Side-chain replacements in a minibinder for prostamide/prostaglandin F synthase

The target was prostamide/prostaglandin F synthase from Euechinoidea.

Target sequence: MESSCNLSNNRVTNVQTGETITLSSLWEEGACVIQFLRRFGCPICRMGARDITHLKPRLDAANVRLVAIGQEETGAKEFIESGFWTGDLFIDQQKKTYGDLKYKRYNFLTIMANLMCKMTREAVSKATSEGITGNMTGDALQMGGTLVIDKGGKVLLDFKQETPADSVPLDRVLHVLGIGRQSRTLSVESR

Starting binder sequence: EDFFEEYFDPATREFFLQEMENFEENGLMNEDEVEELIEYLEEQDPEEAEAFRELYKEFRRRMAQ

Here is the predicted structure of the unmutated complex.
Amino acid sequence: MESSCNLSNNRVTNVQTGETITLSSLWEEGACVIQFLRRFGCPICRMGARDITHLKPRLDAANVRLVAIGQEETGAKEFIESGFWTGDLFIDQQKKTYGDLKYKRYNFLTIMANLMCKMTREAVSKATSEGITGNMTGDALQMGGTLVIDKGGKVLLDFKQETPADSVPLDRVLHVLGIGRQSRTLSVESR
Amino acid sequence: EDFFEEYFDPATREFFLQEMENFEENGLMNEDEVEELIEYLEEQDPEEAEAFRELYKEFRRRMAQ
């Protein structure tokens, strides 16, 4: 998706406050990175959410907002309390935005085949070794993705998960935002 | 002593069981698709197919309780 105009009037509800907002409000004051979660109980999804929060200091320094959107309210409170996500979390209750972004939705056979691949098993082992656990919560058939939108609504990155273990390359997120080597001042050079 | 027979490590087993329980709870489990998955796995890796058969039996035991 190259333009966000299809999404602008979509509504999401903040889990912490109960406030419903239009999606376009997320990028009115600056660029926004939006993590669309698969399911809250998935340990791989939890690891991915935590990993993208590692970008937050750099995103904050560049005045870029980082938010997460989930598919349903069930499990959202426990997900926040587990500490995998410390920022704003919204719910796209009817999955309208997931549909508008054309995120994949699979059947049982396709999901299980994707879950049994080596990449997924390695991701599960990694999450477990880092103490990340999961539960049964959430719609297992609906894939997510990562959306990076510039101030005013230009889509800079539209990453759609193909498998539950897919995650956006974090270097790619920084690159499309112009955060990194070409943005660094020489007076503070340190790598 | 049976660690040589374990195809999936314990974390992976629990992960798969949780995903299958999620499907069952949401009415998404399809026995024909389970059999089709087993056939697909058998073509790729017969040991994986056997491991999944045992895992599916464990899943069914859990759901019967």

All structures and effects on binding were computed, so they are plausible estimates and not measurements.

1. The first variant combined the binder replacements A11V, F16M and L28G, and the predicted verdict was detrimental. In the starting design, which served as the template, A11 lay against target T128, F16 against target L115, M116 and R121, and loop residue L28 against target L141. The variant could not be placed reliably on the target. Glycine removes a nonpolar side chain and loosens a loop, which may have contributed, but no replacement was tested alone.

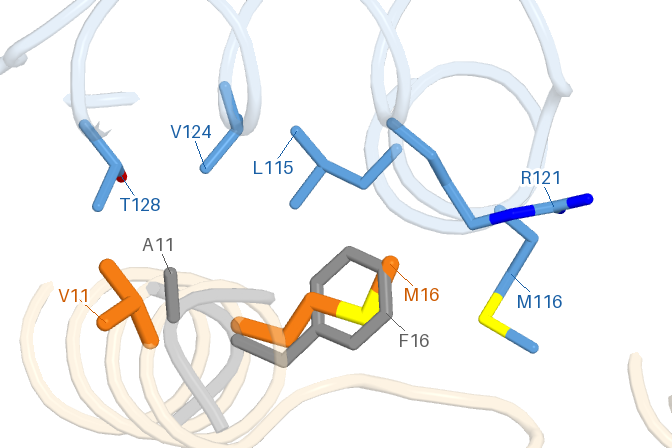
F16M and A11V, with old side chains in gray, new ones in orange, and target L115, M116, R121 and T128 in blue. In every panel, a dashed line is a polar contact in that particular model; a bond that most other predictions lack is treated as absent in the text.

2. Binding after F15S, L28F and E48P was predicted to be reduced. F15 had occupied a nonpolar patch formed by target P43, I44, L115, T120 and V124, while E48 had touched target M116 and paired with target R121. No dependable binding geometry emerged. Serine was probably too small and polar for the patch, and proline may have disturbed the binder's fourth helix.

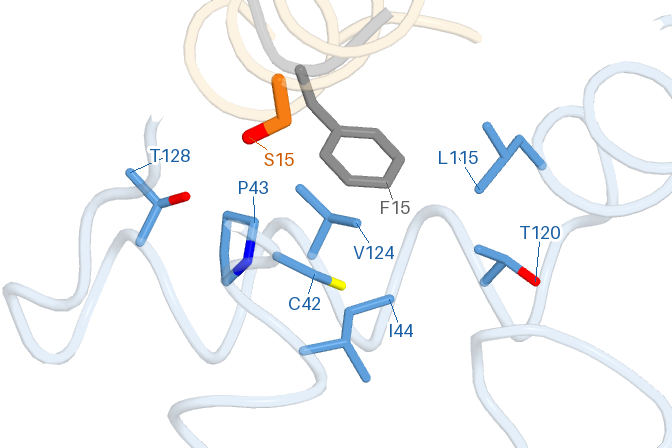
F15S beside target P43, I44, L115, T120 and V124.

3. Judged against the template, E19D conferred diminished predicted binding. From the second helix, E19 had formed salt bridges with target R38 and R39 and rested against target L115. Aspartate keeps the charge but is one methylene shorter, so reach appeared to matter, although the variant's position was too uncertain to confirm this.

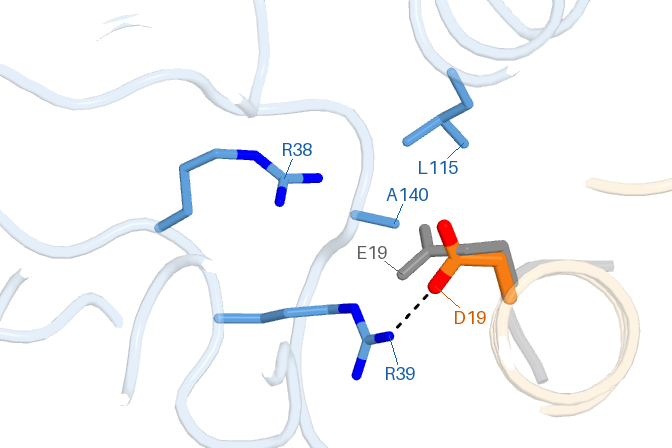
E19D beside target R38, R39 and L115.

4. For F15E, E19D and L37M, the computed verdict was strongly detrimental. L37, in the third helix, had contacted target L109, M112 and A113, and the new contacts could not be established. The loss exceeded that from E19D alone, plausibly because F15E put a carboxylate where a ring had covered nonpolar surface, though L37M may have shared the blame.

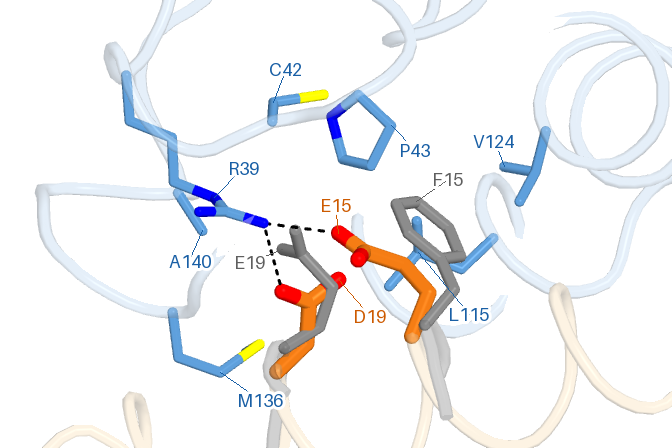
F15E and E19D near target R39, P43, L115 and V124.

5. Modelled binding after F23R was greatly reduced. F23, in the second helix, had nestled among target F108, I111, M112, A140 and L141. The variant found no convincing placement, and the likely cause was the cost of burying a charged group among these hydrophobic side chains.

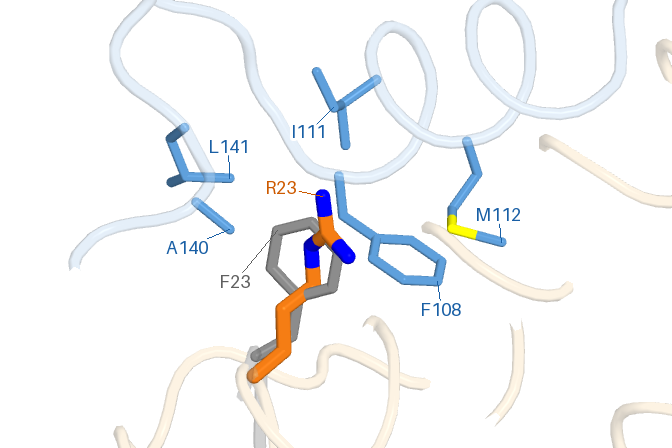
F23R among target F108, I111, M112, A140 and L141.

6. Relative to the template, E33K conferred greatly improved predicted binding. In the third helix, E33 had hydrogen-bonded to target N107 and touched target F108 and L109, whereas lysine kept only the F108 contact. Elsewhere, binder Y7 gained target R121 as binder F8 lost it, binder F23 exchanged target L141 for L115, binder L37 reached target F108, and binder F15 left target T120. These shifts did not readily explain the gain. The variant became the template.

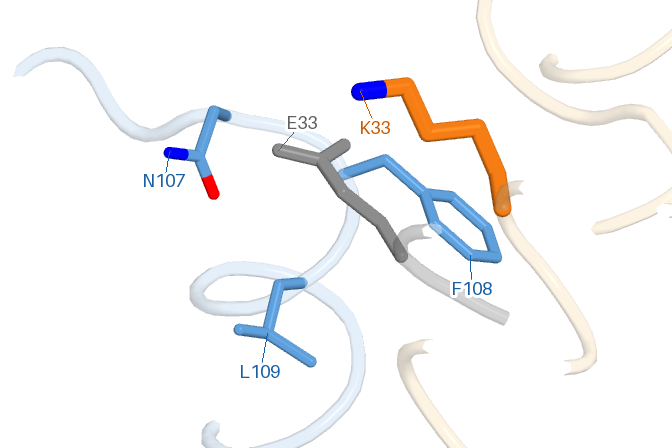
E33K beside target N107, F108 and L109.

7. The variant with E19N, Y40I and E48Q received a strongly detrimental prediction. In the template, E19 paired with target R39, Y40 in the third helix leaned on target L109, and E48 grazed target M116. The variant's own contacts were unresolved. Neutral, shorter asparagine cannot form the salt bridge, which offered one possible explanation.

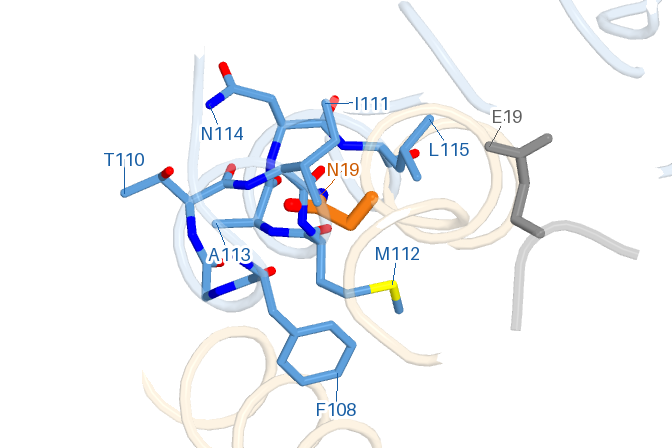
E19N, with the variant laid onto the earlier design's pose, and target residues F108 through L115.

8. Expected binding after A11V, F16A and E19D was sharply reduced, and no reliable complex emerged. F16, in the second helix, had spanned target M112, L115, M116 and R121, a surface that alanine could hardly cover. That loss may have compounded the shortening at position 19, already unfavorable alone. The effect of valine at the position facing target T128 remained unknown.

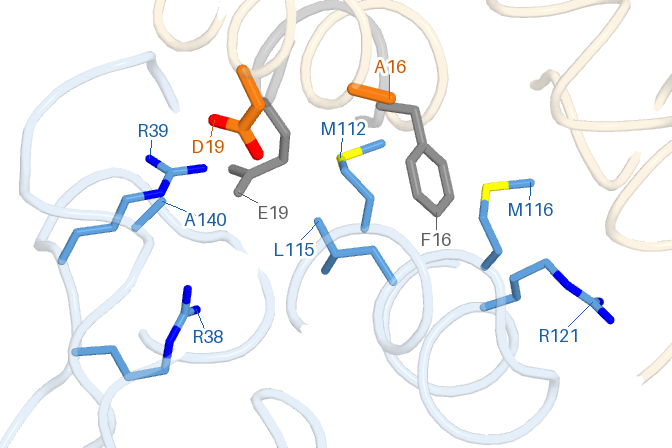
E19D and F16A near target R38, R39, M112, L115, M116 and R121.

9. Against the template, F16G, N22H and Y40F conferred greatly diminished binding in the prediction. N22, in the second helix, had hydrogen-bonded to the backbone of target loop residues M136 and G138. With no trustworthy geometry for the variant, the causes could only be inferred: histidine may have fitted that loop poorly, while glycine removed the F16 ring and probably weakened the helix.

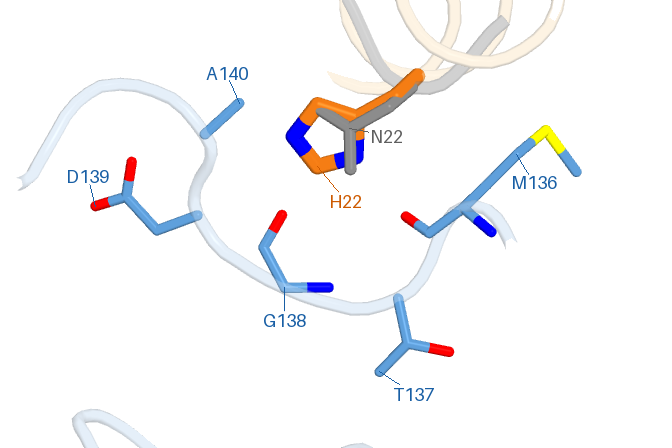
N22H beside the target segment from M136 to A140.

10. For E19M, V34I and Y40L, the modelled verdict was detrimental. M19 contacted target M112, L115 and M136 but gave up the salt bridge to target R39. I34 only brushed target F108, as valine had, and L40 met target A113 in place of L109. Nearby, binder F15 and F23 both lost target L115. The added nonpolar contact at position 19 may not have repaid the lost charge pair.

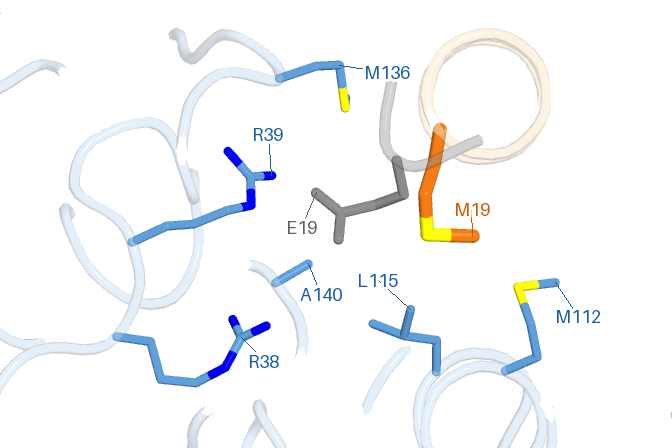
E19M near target R38, R39, M112, L115 and M136.

11. Binding after F23I, E48V and F52D was computed to be much reduced, and the variant could not be positioned with any certainty. F52, in the fourth helix, had covered target M112 and M116, which are poor partners for aspartate. Branching near the backbone may also have made isoleucine an awkward fit for the hydrophobic site that F23 had filled.

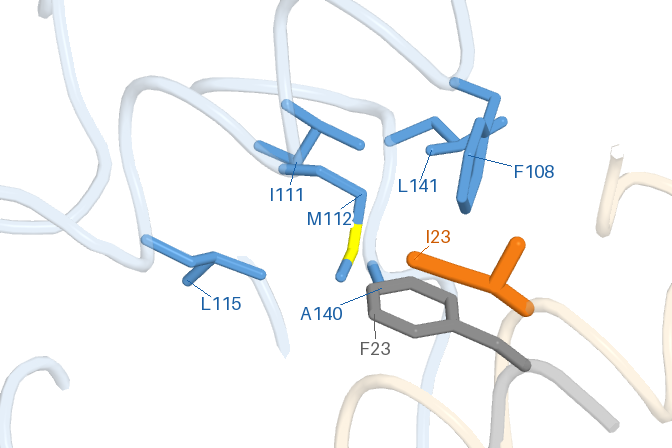
F23I among target F108, I111, M112, L115 and A140.

12. Compared with the template, Q18N, L41F and F52I conferred diminished predicted binding. Q18, in the second helix, had hydrogen-bonded to the backbone of target G134, but the shorter asparagine merely skimmed that loop. F41 met target A113 instead of M116, and I52 kept target M116 but lost M112. Any of these changes could have contributed.

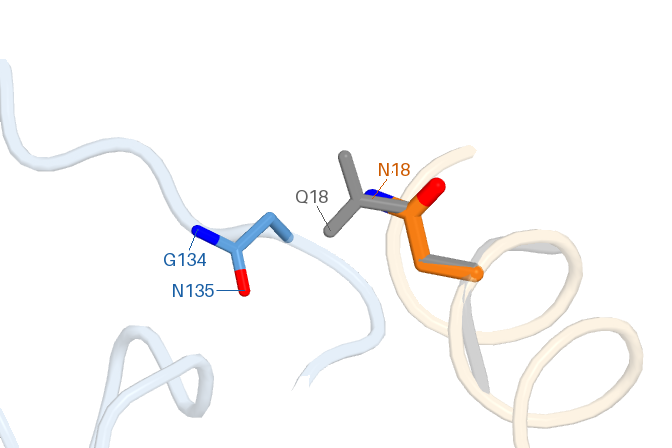
Q18N beside target G134 and N135.

13. The combination of F16Q, N22S and K33L was predicted to be strongly detrimental. S22 preserved the backbone hydrogen bonds to target M136 and G138, though not the packing against M136, and L33 still touched target F108. Q16 traded broad packing for a hydrogen bond to the backbone of target L115. Lost hydrophobic coverage was a plausible cause, but it could not be separated from the other changes, including removal of the lysine.

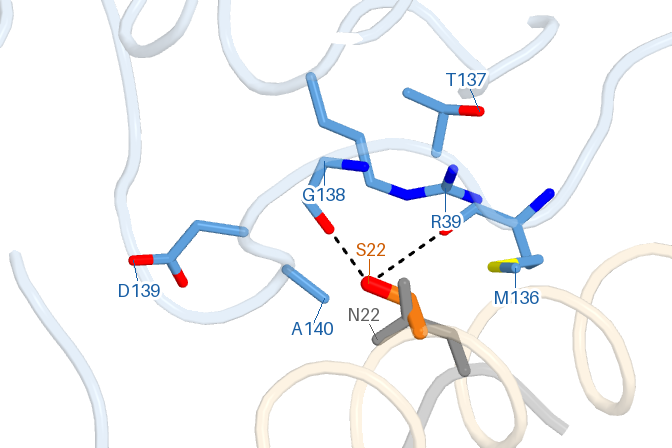
N22S near target R39, M136 and G138.

14. Modelled binding after Y7R, E21D and F52M was reduced. D21 retained target M136, and M52 retained target M112 and M116. In the first helix, R7 made a backbone hydrogen bond to target R121 but also brought a positive charge close to it. Repulsion may have outweighed both that bond and a restored salt bridge between binder E48 and the same target arginine.

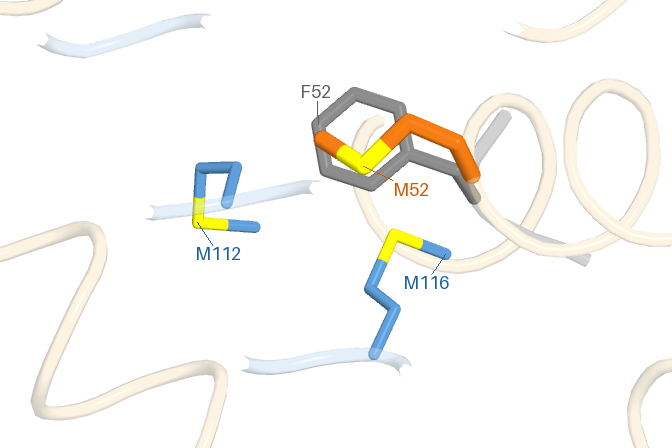
F52M beside target M112 and M116.

15. Judged against the template, F16L, M20L and F23L conferred improved predicted binding. L20 settled against target M112, where methionine had made no steady contact. L16 held target L115 and M116, and L23 held target F108, I111, M112 and A140, so each covered less than phenylalanine had. Leucine favors helices, and together these residues may have fitted the second helix more neatly to the nonpolar surface, although none could be credited alone. All were kept.

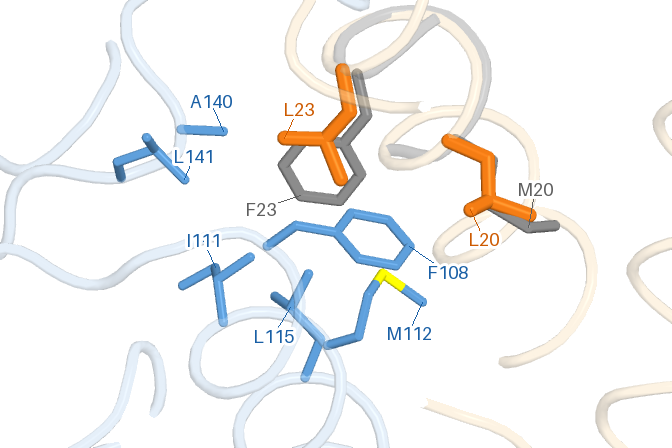
F23L and M20L among target F108, I111, M112, L115 and A140.

The best design overall carried F16L, M20L, F23L and E33K, and it was predicted to bind far better than the starting design.

Final binder sequence: EDFFEEYFDPATREFLLQELENLEENGLMNEDKVEELIEYLEEQDPEEAEAFRELYKEFRRRMAQ

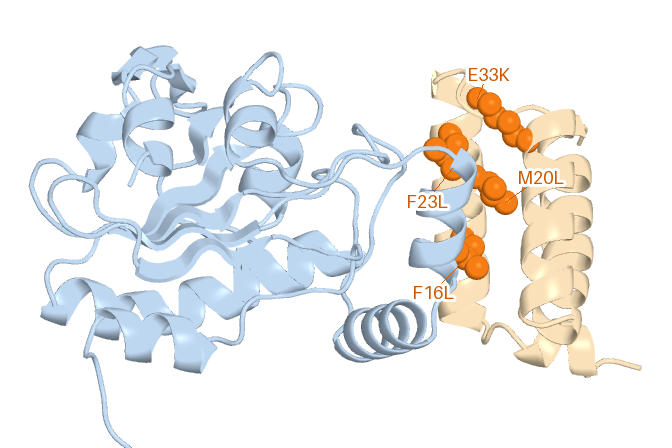
The final complex, with the target in pale blue, the binder in pale orange, and side chains that differ from the start as orange spheres.

The predictions favored a hydrophobic face on the binder's second helix: phenylalanine at 15 against target P43, L115 and V124, and leucines at 16, 20 and 23 along the target helix bearing F108, M112 and M116. Binder L37, Y40, L41 and F52 extended that face. Beside it, they favored glutamate at 19, long enough to reach target R38 and R39, with glutamine at 18 and asparagine at 22 bonding to the target's loop backbone. Lysine at 33 was strongly preferred to glutamate, for reasons the contacts left unclear.

The clearest things to avoid, on these predictions, were arginine at binder position 23 and a shorter acid at 19. Small or polar residues at 15 and 16, aspartate at 52 and a positive charge beside target R121 were also disfavored, though only in combination with other replacements.